The binder covers a largely hydrophobic surface of a DUF2124 domain-containing protein from Euryarchaeota, formed by helices and loops with a few strand residues alongside.

Target sequence: MEKKRGIVGFTGTFRECVADVSEGSKVVFTGSVAVCTPFIELLAYTVRDRGFEMLYVPRADATEARKIKEIANVGYSVVDEKGDPKGADAVVVLGGLAMPKFGCEPEKVVRLIEELSGEKEQKPKIVGVGFMNIFENAGWVRKIHFDTLMDTTMESEVK

Starting binder: SEQKRKEVEMATQYFLMNLIFAAEAQIELRIEDLKEAGEDTPEKIKEVITDVLKKAERHAEEFLKVVDDYLN

The two are predicted to dock like this:
């Protein structure tokens, strides 16, 4: 797979990661409190044309699910309005969850995915979005079966 | 303690990376939307930048609350 560069490369890659998720689907983002929120709002903006119903589930705790809504002249934001994350068609797992003490154990994410599948016969698509190989370095790739794992790194070069 | 300090440093580094990347990307994407709509005036561009930076400030405040809770 071709590596993409820059912001356009990043956003284009994320759009590809969810390209097979149907228009109007329910997409749940889960990440660490505060650490991942700016990034989740960027991802939501990136796919704003897909008609997704988007929700944020902090620290894999479905009871704290909140809606992500378009705010006039601001973009997309996590709002205080509660949402129902059950029946998710895709679950986006943010790498900040893999941080010690600021995230959660990977088993909690596994339980979340099972909970959000509910009575649906088809499981949600599981997308990981992380920086600097955080999921691999934290051993999460052995515990969560990502359908797609998107990783972004930064490189420096001396010329 | 040294363990808590290292954990806060790691979380802060990850937060700042996410914040800076997300802010820059939002500015670029929203300005491109303005261009596509033919509304990319200097005034509207400044509004986008201002809005993104104000959101970044709120996110930093939320992050500081998480750090405070962890340290206390």
């Amino acid at each position: 797979m071709e590596k993409k560069r820059g912001i356009v490369g990043f956003t284009g890659t994320f759009r590809e990661c969810v390209a097979d998720v149907s228009e109007g689907s329910k997409v749940v983002f889960t990440g660490s409190v505060a650490v991942c929120t700016p990034f989740i709002e960027l991802l939501a903006y990136t796919v704003r044309d897909r008609g997704f119903e988007m929700l944020y589930v902090p620290r894999a705790d479905a009871t704290e699910a909140r809606k992500i809504k378009e705010i006039a002249n601001v973009g997309y934001s996590v709002v205080d309005e509660k949402g129902d994350p059950k029946g998710a068609d895709a679950v986006v797992v943010l790498g900040g969850l893999a941080m010690p003490k600021f995230g959660c154990e990977p088993e909690k994410v596994v339980r979340l995915i099972e909970e959000l599948s509910g009575e649906k016969e088809q499981k949600p698509k599981i997308v990981g979005v992380g920086f600097m190989n955080i999921f691999e370095n934290a051993g999460w790739v052995r515990k969560i079966h990502f359908d797609t794992l998107m990783d972004t790194t930064m490189e420096s070069e001396v010329k | 303690s040294e363990q808590k300090r290292k954990e806060v440093e790691m979380a802060t580094q990850y937060f700042l990376m996410n914040l800076i990347f997300a802010a820059e990307a939002q500015i670029e994407l929203r300005i491109e939307d303005l261009k596509e709509a033919g509304e990319d005036t200097p005034e509207k561009i400044k509004e986008v930048i201002t809005d993104v930076l104000k959101k970044a400030e709120r996110h930093a405040e939320e992050f500081l609350k998480v750090v405070d809770d962890y340290l206390n």

The binder's first helix runs from target Met99 and Phe102, past Phe131 and Leu42, to Tyr45. Its second helix returns across target Val74, Glu41 and Val35. All structures and changes in binding here come from computation, not experiment. Each mutant is made from and compared with the baseline, the best design up to that point.

## Arg30Lys

Binder Arg30, in the first helix, lies against target Tyr45 and Val74 and hydrogen-bonds to the backbones of Asn73 and Val74. Lysine is predicted to be neutral and is not kept. It retains the Tyr45 contact and the Val74 bond, which may be enough.

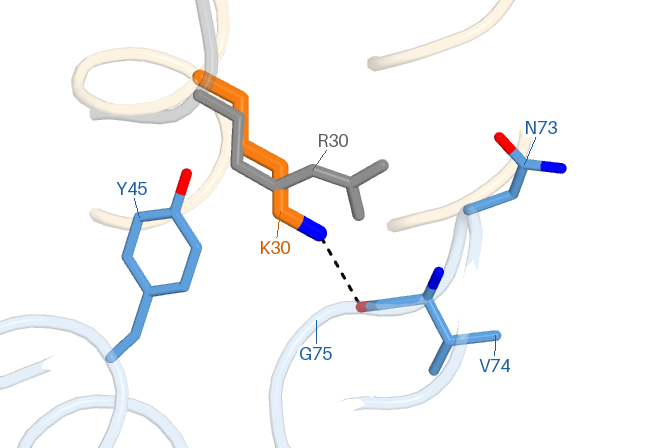
Arg30Lys near target Tyr45, Asn73 and Val74, with the old side chain gray, the new one orange and target residues blue. In every panel, a dashed line is a polar contact in that particular model; the description keeps to bonds found in a majority of the models.

## Tyr70Ala

Near the end of the second helix, binder Tyr70 rests on target Lys101 and Phe102. Computed binding holds steady with alanine, and the baseline stays. Ala70 only grazes Phe102, and binder Lys55 loses its packing with target Val74, so these contacts appear dispensable.

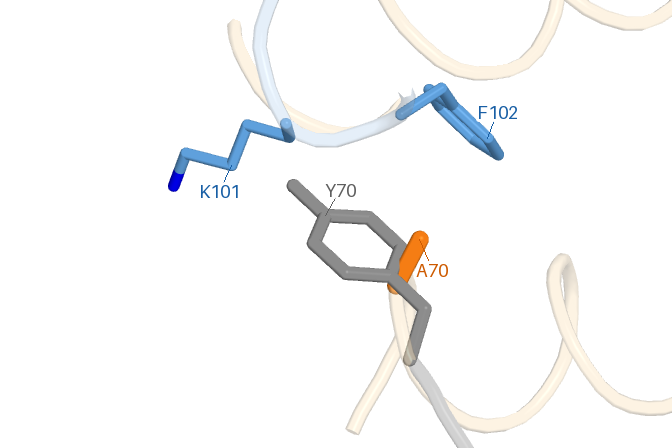
Tyr70Ala beside target Lys101 and Phe102.

## Leu29Glu + Glu62Gln

Binder Leu29 sits against target Tyr45, while Glu62 in the second helix hardly reaches target Ala34. The pair is predicted to be deleterious and is dropped. No reliable bound arrangement emerges. Putting a charge at a hydrophobic contact is a plausible cause, but neither substitution is tested alone.

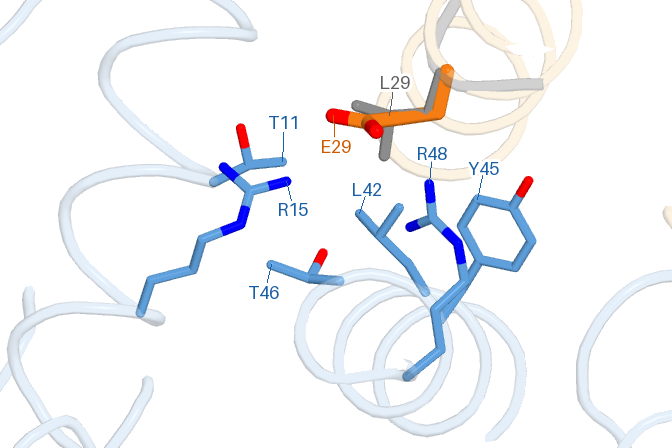
Leu29Glu among target Thr11, Leu42, Tyr45 and Arg48.

## Phe15Asn + Glu24Pro

In the binder's first helix, Phe15 contacts target Val35 and Glu24 contacts target Ile7. The modelled interaction is about as strong with both substitutions, and neither is kept. Asn15 still meets Val35, but Pro24 scarcely reaches Ile7. Binder Asn18 loses target Phe39, and binder Ala22 and Gln26 lose target Leu42. The contacts do not explain this tolerance, especially as proline usually strains a helix.

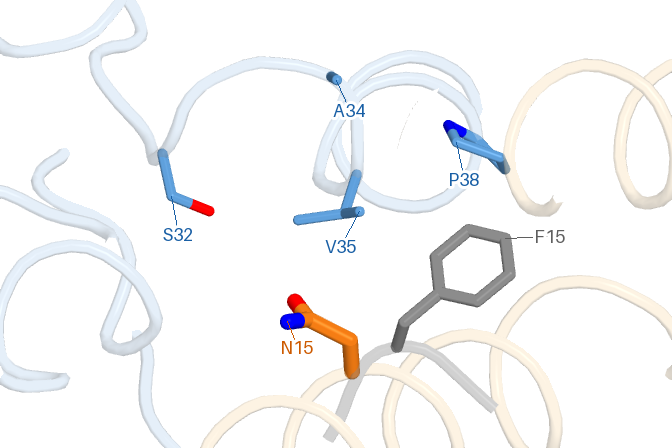
Phe15Asn with target Ala34, Val35 and Pro38.

## Glu62Lys

This substitution reverses the charge of binder Glu62, which brushes target Ala34. Predicted binding is essentially unchanged, as is the baseline. Lysine makes the same marginal contact, suggesting that charge matters little here.

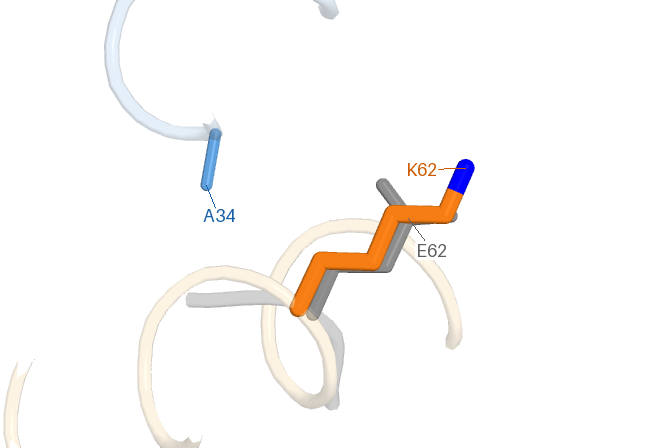
Glu62Lys next to target Ala34.

## Glu28Asp

Binder Glu28, in the first helix, leans on target Ile7. Aspartate brings neither a predicted gain nor a loss and is set aside. It still reaches Ile7, so the extra methylene seems unnecessary.

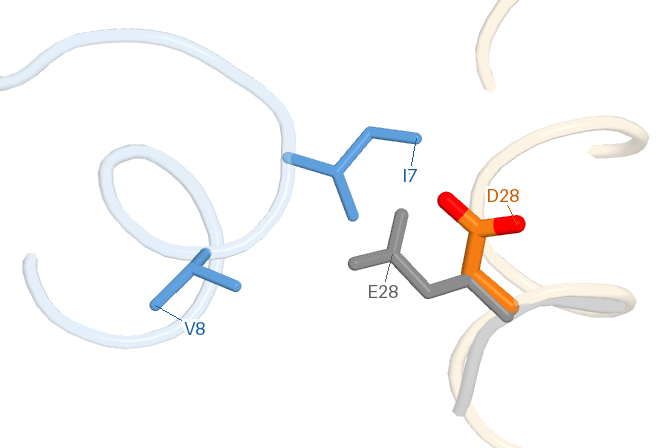
Glu28Asp beside target Ile7 and Val8.

## Lys55Ile

From the second helix, binder Lys55 forms a salt bridge with target Glu41, touches Val74, and hydrogen-bonds to Ser77 and the Tyr76 backbone. Computed binding stays level with isoleucine, so lysine remains. Ile55 keeps only the Val74 contact. Binder Asn18 gains a bond to the target's Val35 backbone, while binder Arg30 loses its bond to Asn73. Lysine's polar contacts may barely repay the cost of shedding water.

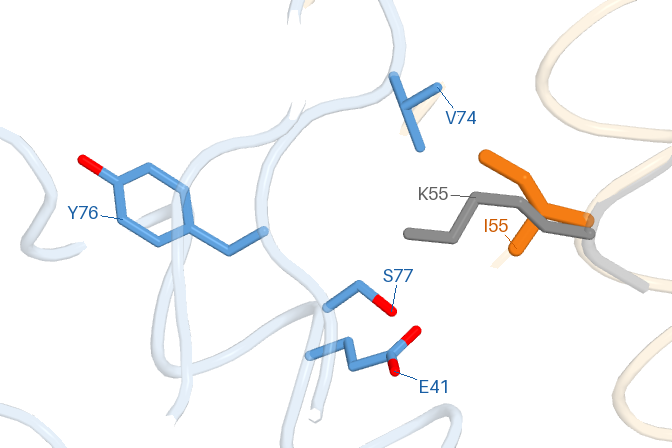
Lys55Ile with target Glu41, Val74, Tyr76 and Ser77.

## Val66Tyr

Binder Val66, in the second helix, touches target Phe102. Tyrosine is predicted to be neutral and is not adopted. It keeps that contact and hydrogen-bonds to target Arg59, while binder Met10 settles against target Pro100. These additions may be too peripheral to count.

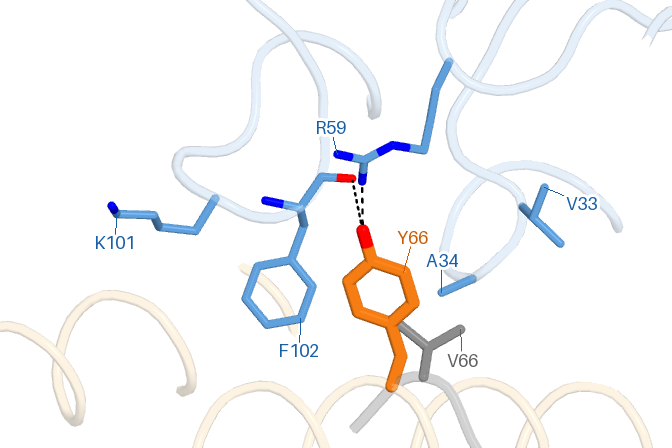
Val66Tyr near target Arg59 and Phe102.

## Met10Glu

Early in the first helix, binder Met10 skims target Met99 and Pro100. Glutamate leaves the modelled interaction much the same, and the baseline stands. Glu10 only grazes Met99, and binder Leu29 picks up target Thr11. The new charge can probably stay solvated.

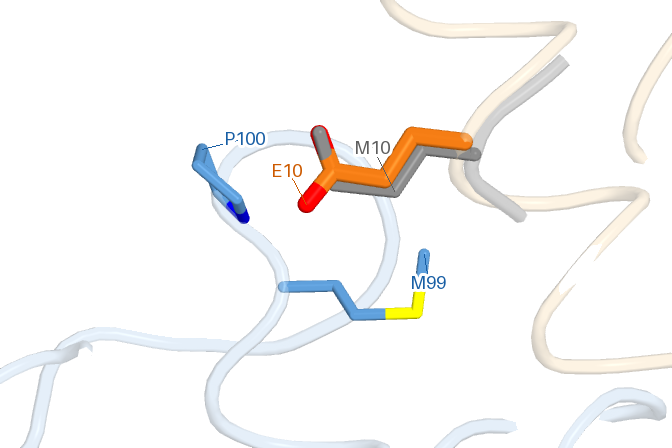
Met10Glu beside target Met99 and Pro100.

## Met17Tyr

Binder Met17, in the first helix, lies across target Phe131 and Met132. The mutant is a comparable predicted binder and is not carried forward. Tyr17 keeps Met132 and trades Phe131 for target Met154, perhaps an even exchange. Binder Leu29 again reaches target Thr11.

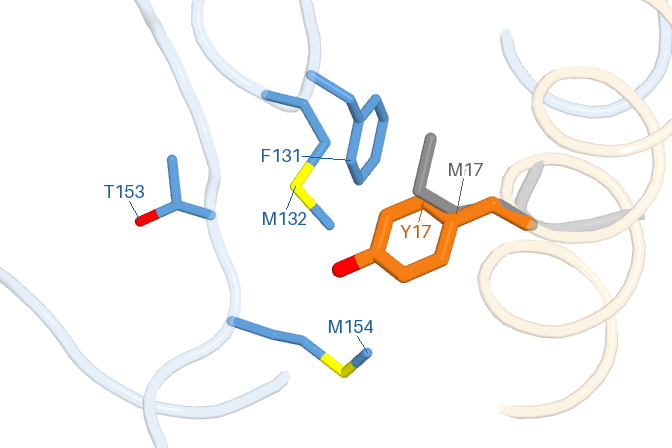
Met17Tyr with target Phe131, Met132 and Met154.

## Ala22Ser + Gln26Leu

Midway along the first helix, binder Ala22 contacts target Pro38 and Leu42, and binder Gln26 contacts Leu42 and Tyr45. Computed binding goes up, and both substitutions enter the baseline.

Ser22 keeps alanine's packing and adds hydrogen bonds to the target backbone at Pro38 and Phe39, while Leu26 rests on Tyr45 alone. Binder Asn18 bonds to the target's Val35 backbone, binder Leu29 and Val66 gain target Thr11 and Val33 respectively, and binder Glu24 loses target Ile7. A small hydroxyl near backbone and a nonpolar neighbour for an aromatic ring could each help, but their effects cannot be separated.

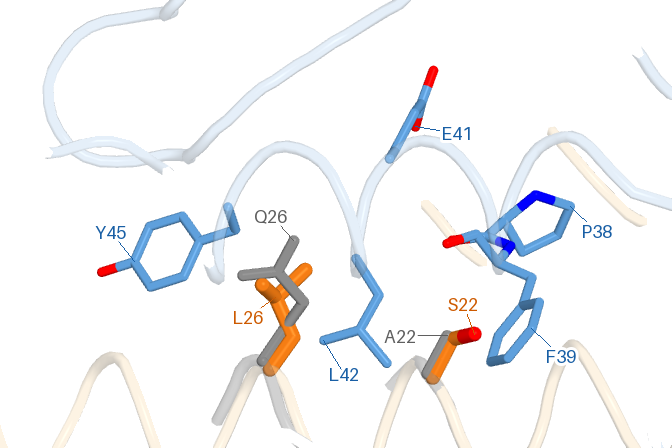
Ala22Ser + Gln26Leu against target Pro38, Phe39, Leu42 and Tyr45.

## Ala11Arg

Binder Ala11, in the first helix, sits against target Met99 and Phe102. With arginine the modelled interaction gets weaker, so alanine stays. Arg11 touches Phe102 and bonds to the target's Lys101 backbone, but loses Met99. Binder Tyr14 gains target Val35 while losing Gly95 and both its packing and its hydrogen bond with Phe131. The added bulk probably displaces this tyrosine, one helical turn away.

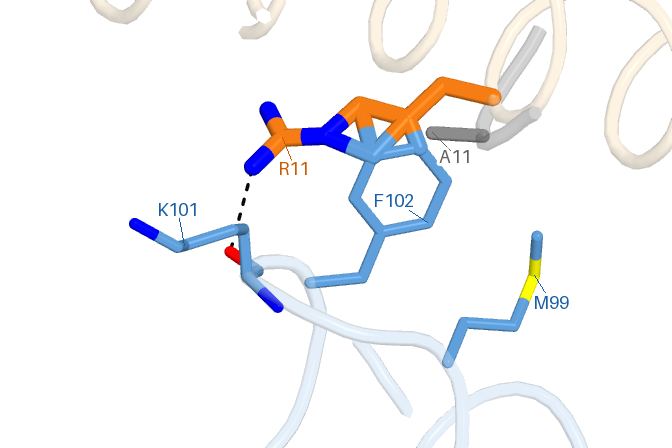
Ala11Arg among target Met99, Lys101 and Phe102.

## Phe21Asn

Binder Phe21 reaches from the first helix into a hydrophobic cluster of target Ile7, Phe10, Phe39, Leu42 and Phe131. Asparagine gives a predicted gain and joins the baseline.

Asn21 touches only Phe10 and Phe131. Binder Tyr14, Ser22 and Glu24 gain packing with target Val35, Phe39 and Ile7 respectively, while binder Asn18 and Ser22 lose their bonds to the target backbone. The contacts do not readily explain the gain, though a smaller residue may let the helix seat more comfortably.

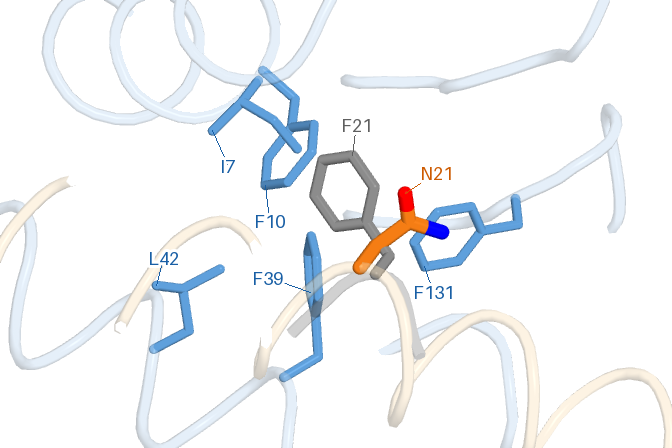
Phe21Asn with target Ile7, Phe10, Phe39, Leu42 and Phe131.

## Tyr14Asp

Binder Tyr14 nestles among target Val35, Gly95, Gly96, Met99, Phe131 and Ile134, and hydrogen-bonds to the Phe131 backbone. Computed binding goes down sharply with aspartate, and tyrosine is retained. The mutant cannot be placed on the target with confidence. A short, charged side chain would likely leave this mostly nonpolar pocket unfilled and be costly to bury.

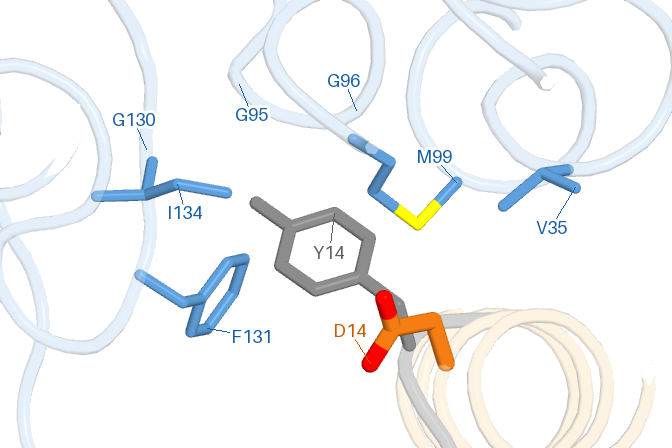
Tyr14Asp among target Val35, Gly95, Gly96, Met99, Phe131 and Ile134.

## Glu28Val + Phe63Val

Binder Glu28 touches target Ile7, and Phe63 in the second helix covers target Val35. The double mutant is a poorer predicted binder and is discarded. Val28 keeps Ile7, Val63 meets target Ala34 instead of Val35, and binder Arg30 gains a bond to the target's Val74 backbone. Losing the aromatic cover on Val35 may be responsible, although Val28 could contribute.

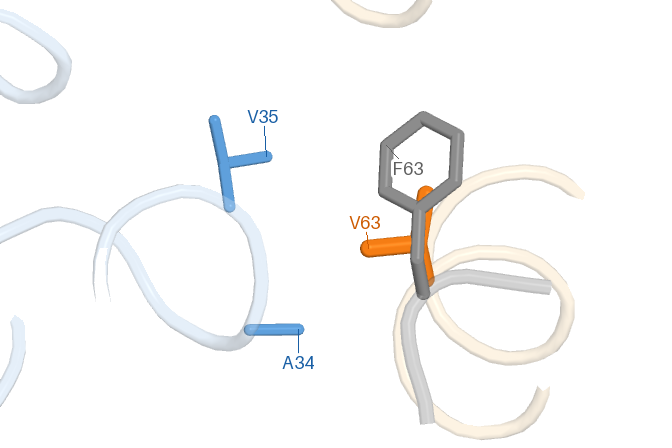
Phe63Val beside target Ala34 and Val35.

## Asp51Asn

Binder Asp51, in the second helix, makes only glancing contact with target Asn73. The substitution is predicted to be beneficial and is kept. Asn51 hydrogen-bonds to the Asn73 backbone, probably because its amide can donate a hydrogen bond where a carboxylate cannot.

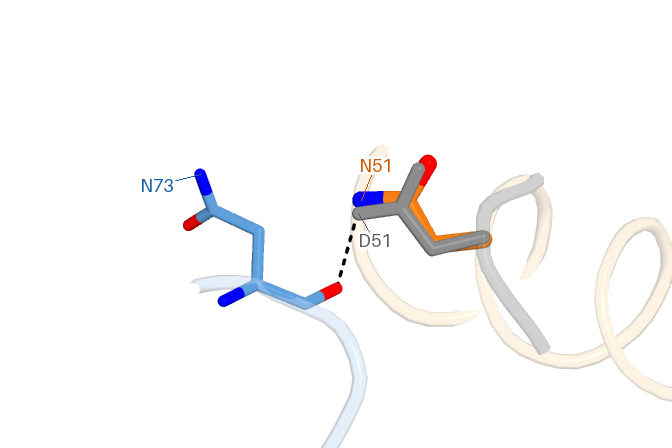
Asp51Asn next to target Asn73.

## The resulting design

The best design carries Phe21Asn + Ala22Ser + Gln26Leu + Asp51Asn. It is a far better predicted binder than the start, and its interface is modelled with confidence.

Final sequence: SEQKRKEVEMATQYFLMNLINSAEALIELRIEDLKEAGEDTPEKIKEVITNVLKKAERHAEEFLKVVDDYLN

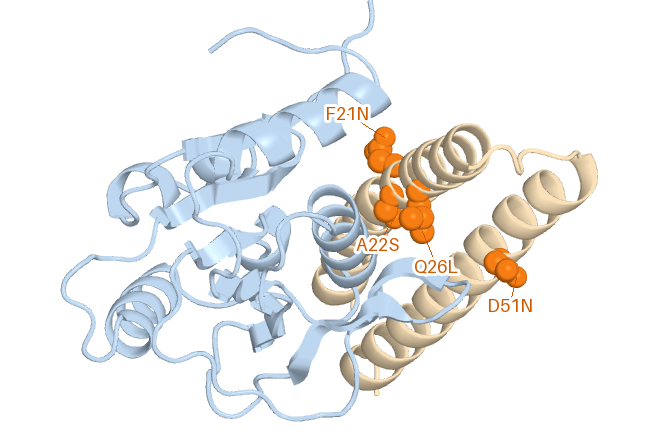
The whole final complex, with the target pale blue, the binder pale orange and side chains that differ from the start as orange spheres.

## What this target wants

The predictions favor tyrosine at binder position 14, filling the pocket by target Met99 and Phe131, with a small neighbour such as alanine at 11. Further along that helix, they prefer asparagine to phenylalanine at 21, and favor serine at 22 together with leucine at 26, facing target Pro38 and Tyr45. On the second helix, they favor an amide at 51 for the target's Asn73 backbone. Binder Leu29 and Phe63 seem worth keeping as hydrophobic contacts, though the evidence comes only from double mutants.

Binder positions 10, 15, 17, 24, 30, 55, 66 and 70 tolerate the substitutions tried, as do 28 and 62 when changed alone. The predictions argue against aspartate at 14, a bulky charged residue at 11 and, less certainly, an acid at 29 or a smaller side chain at 63.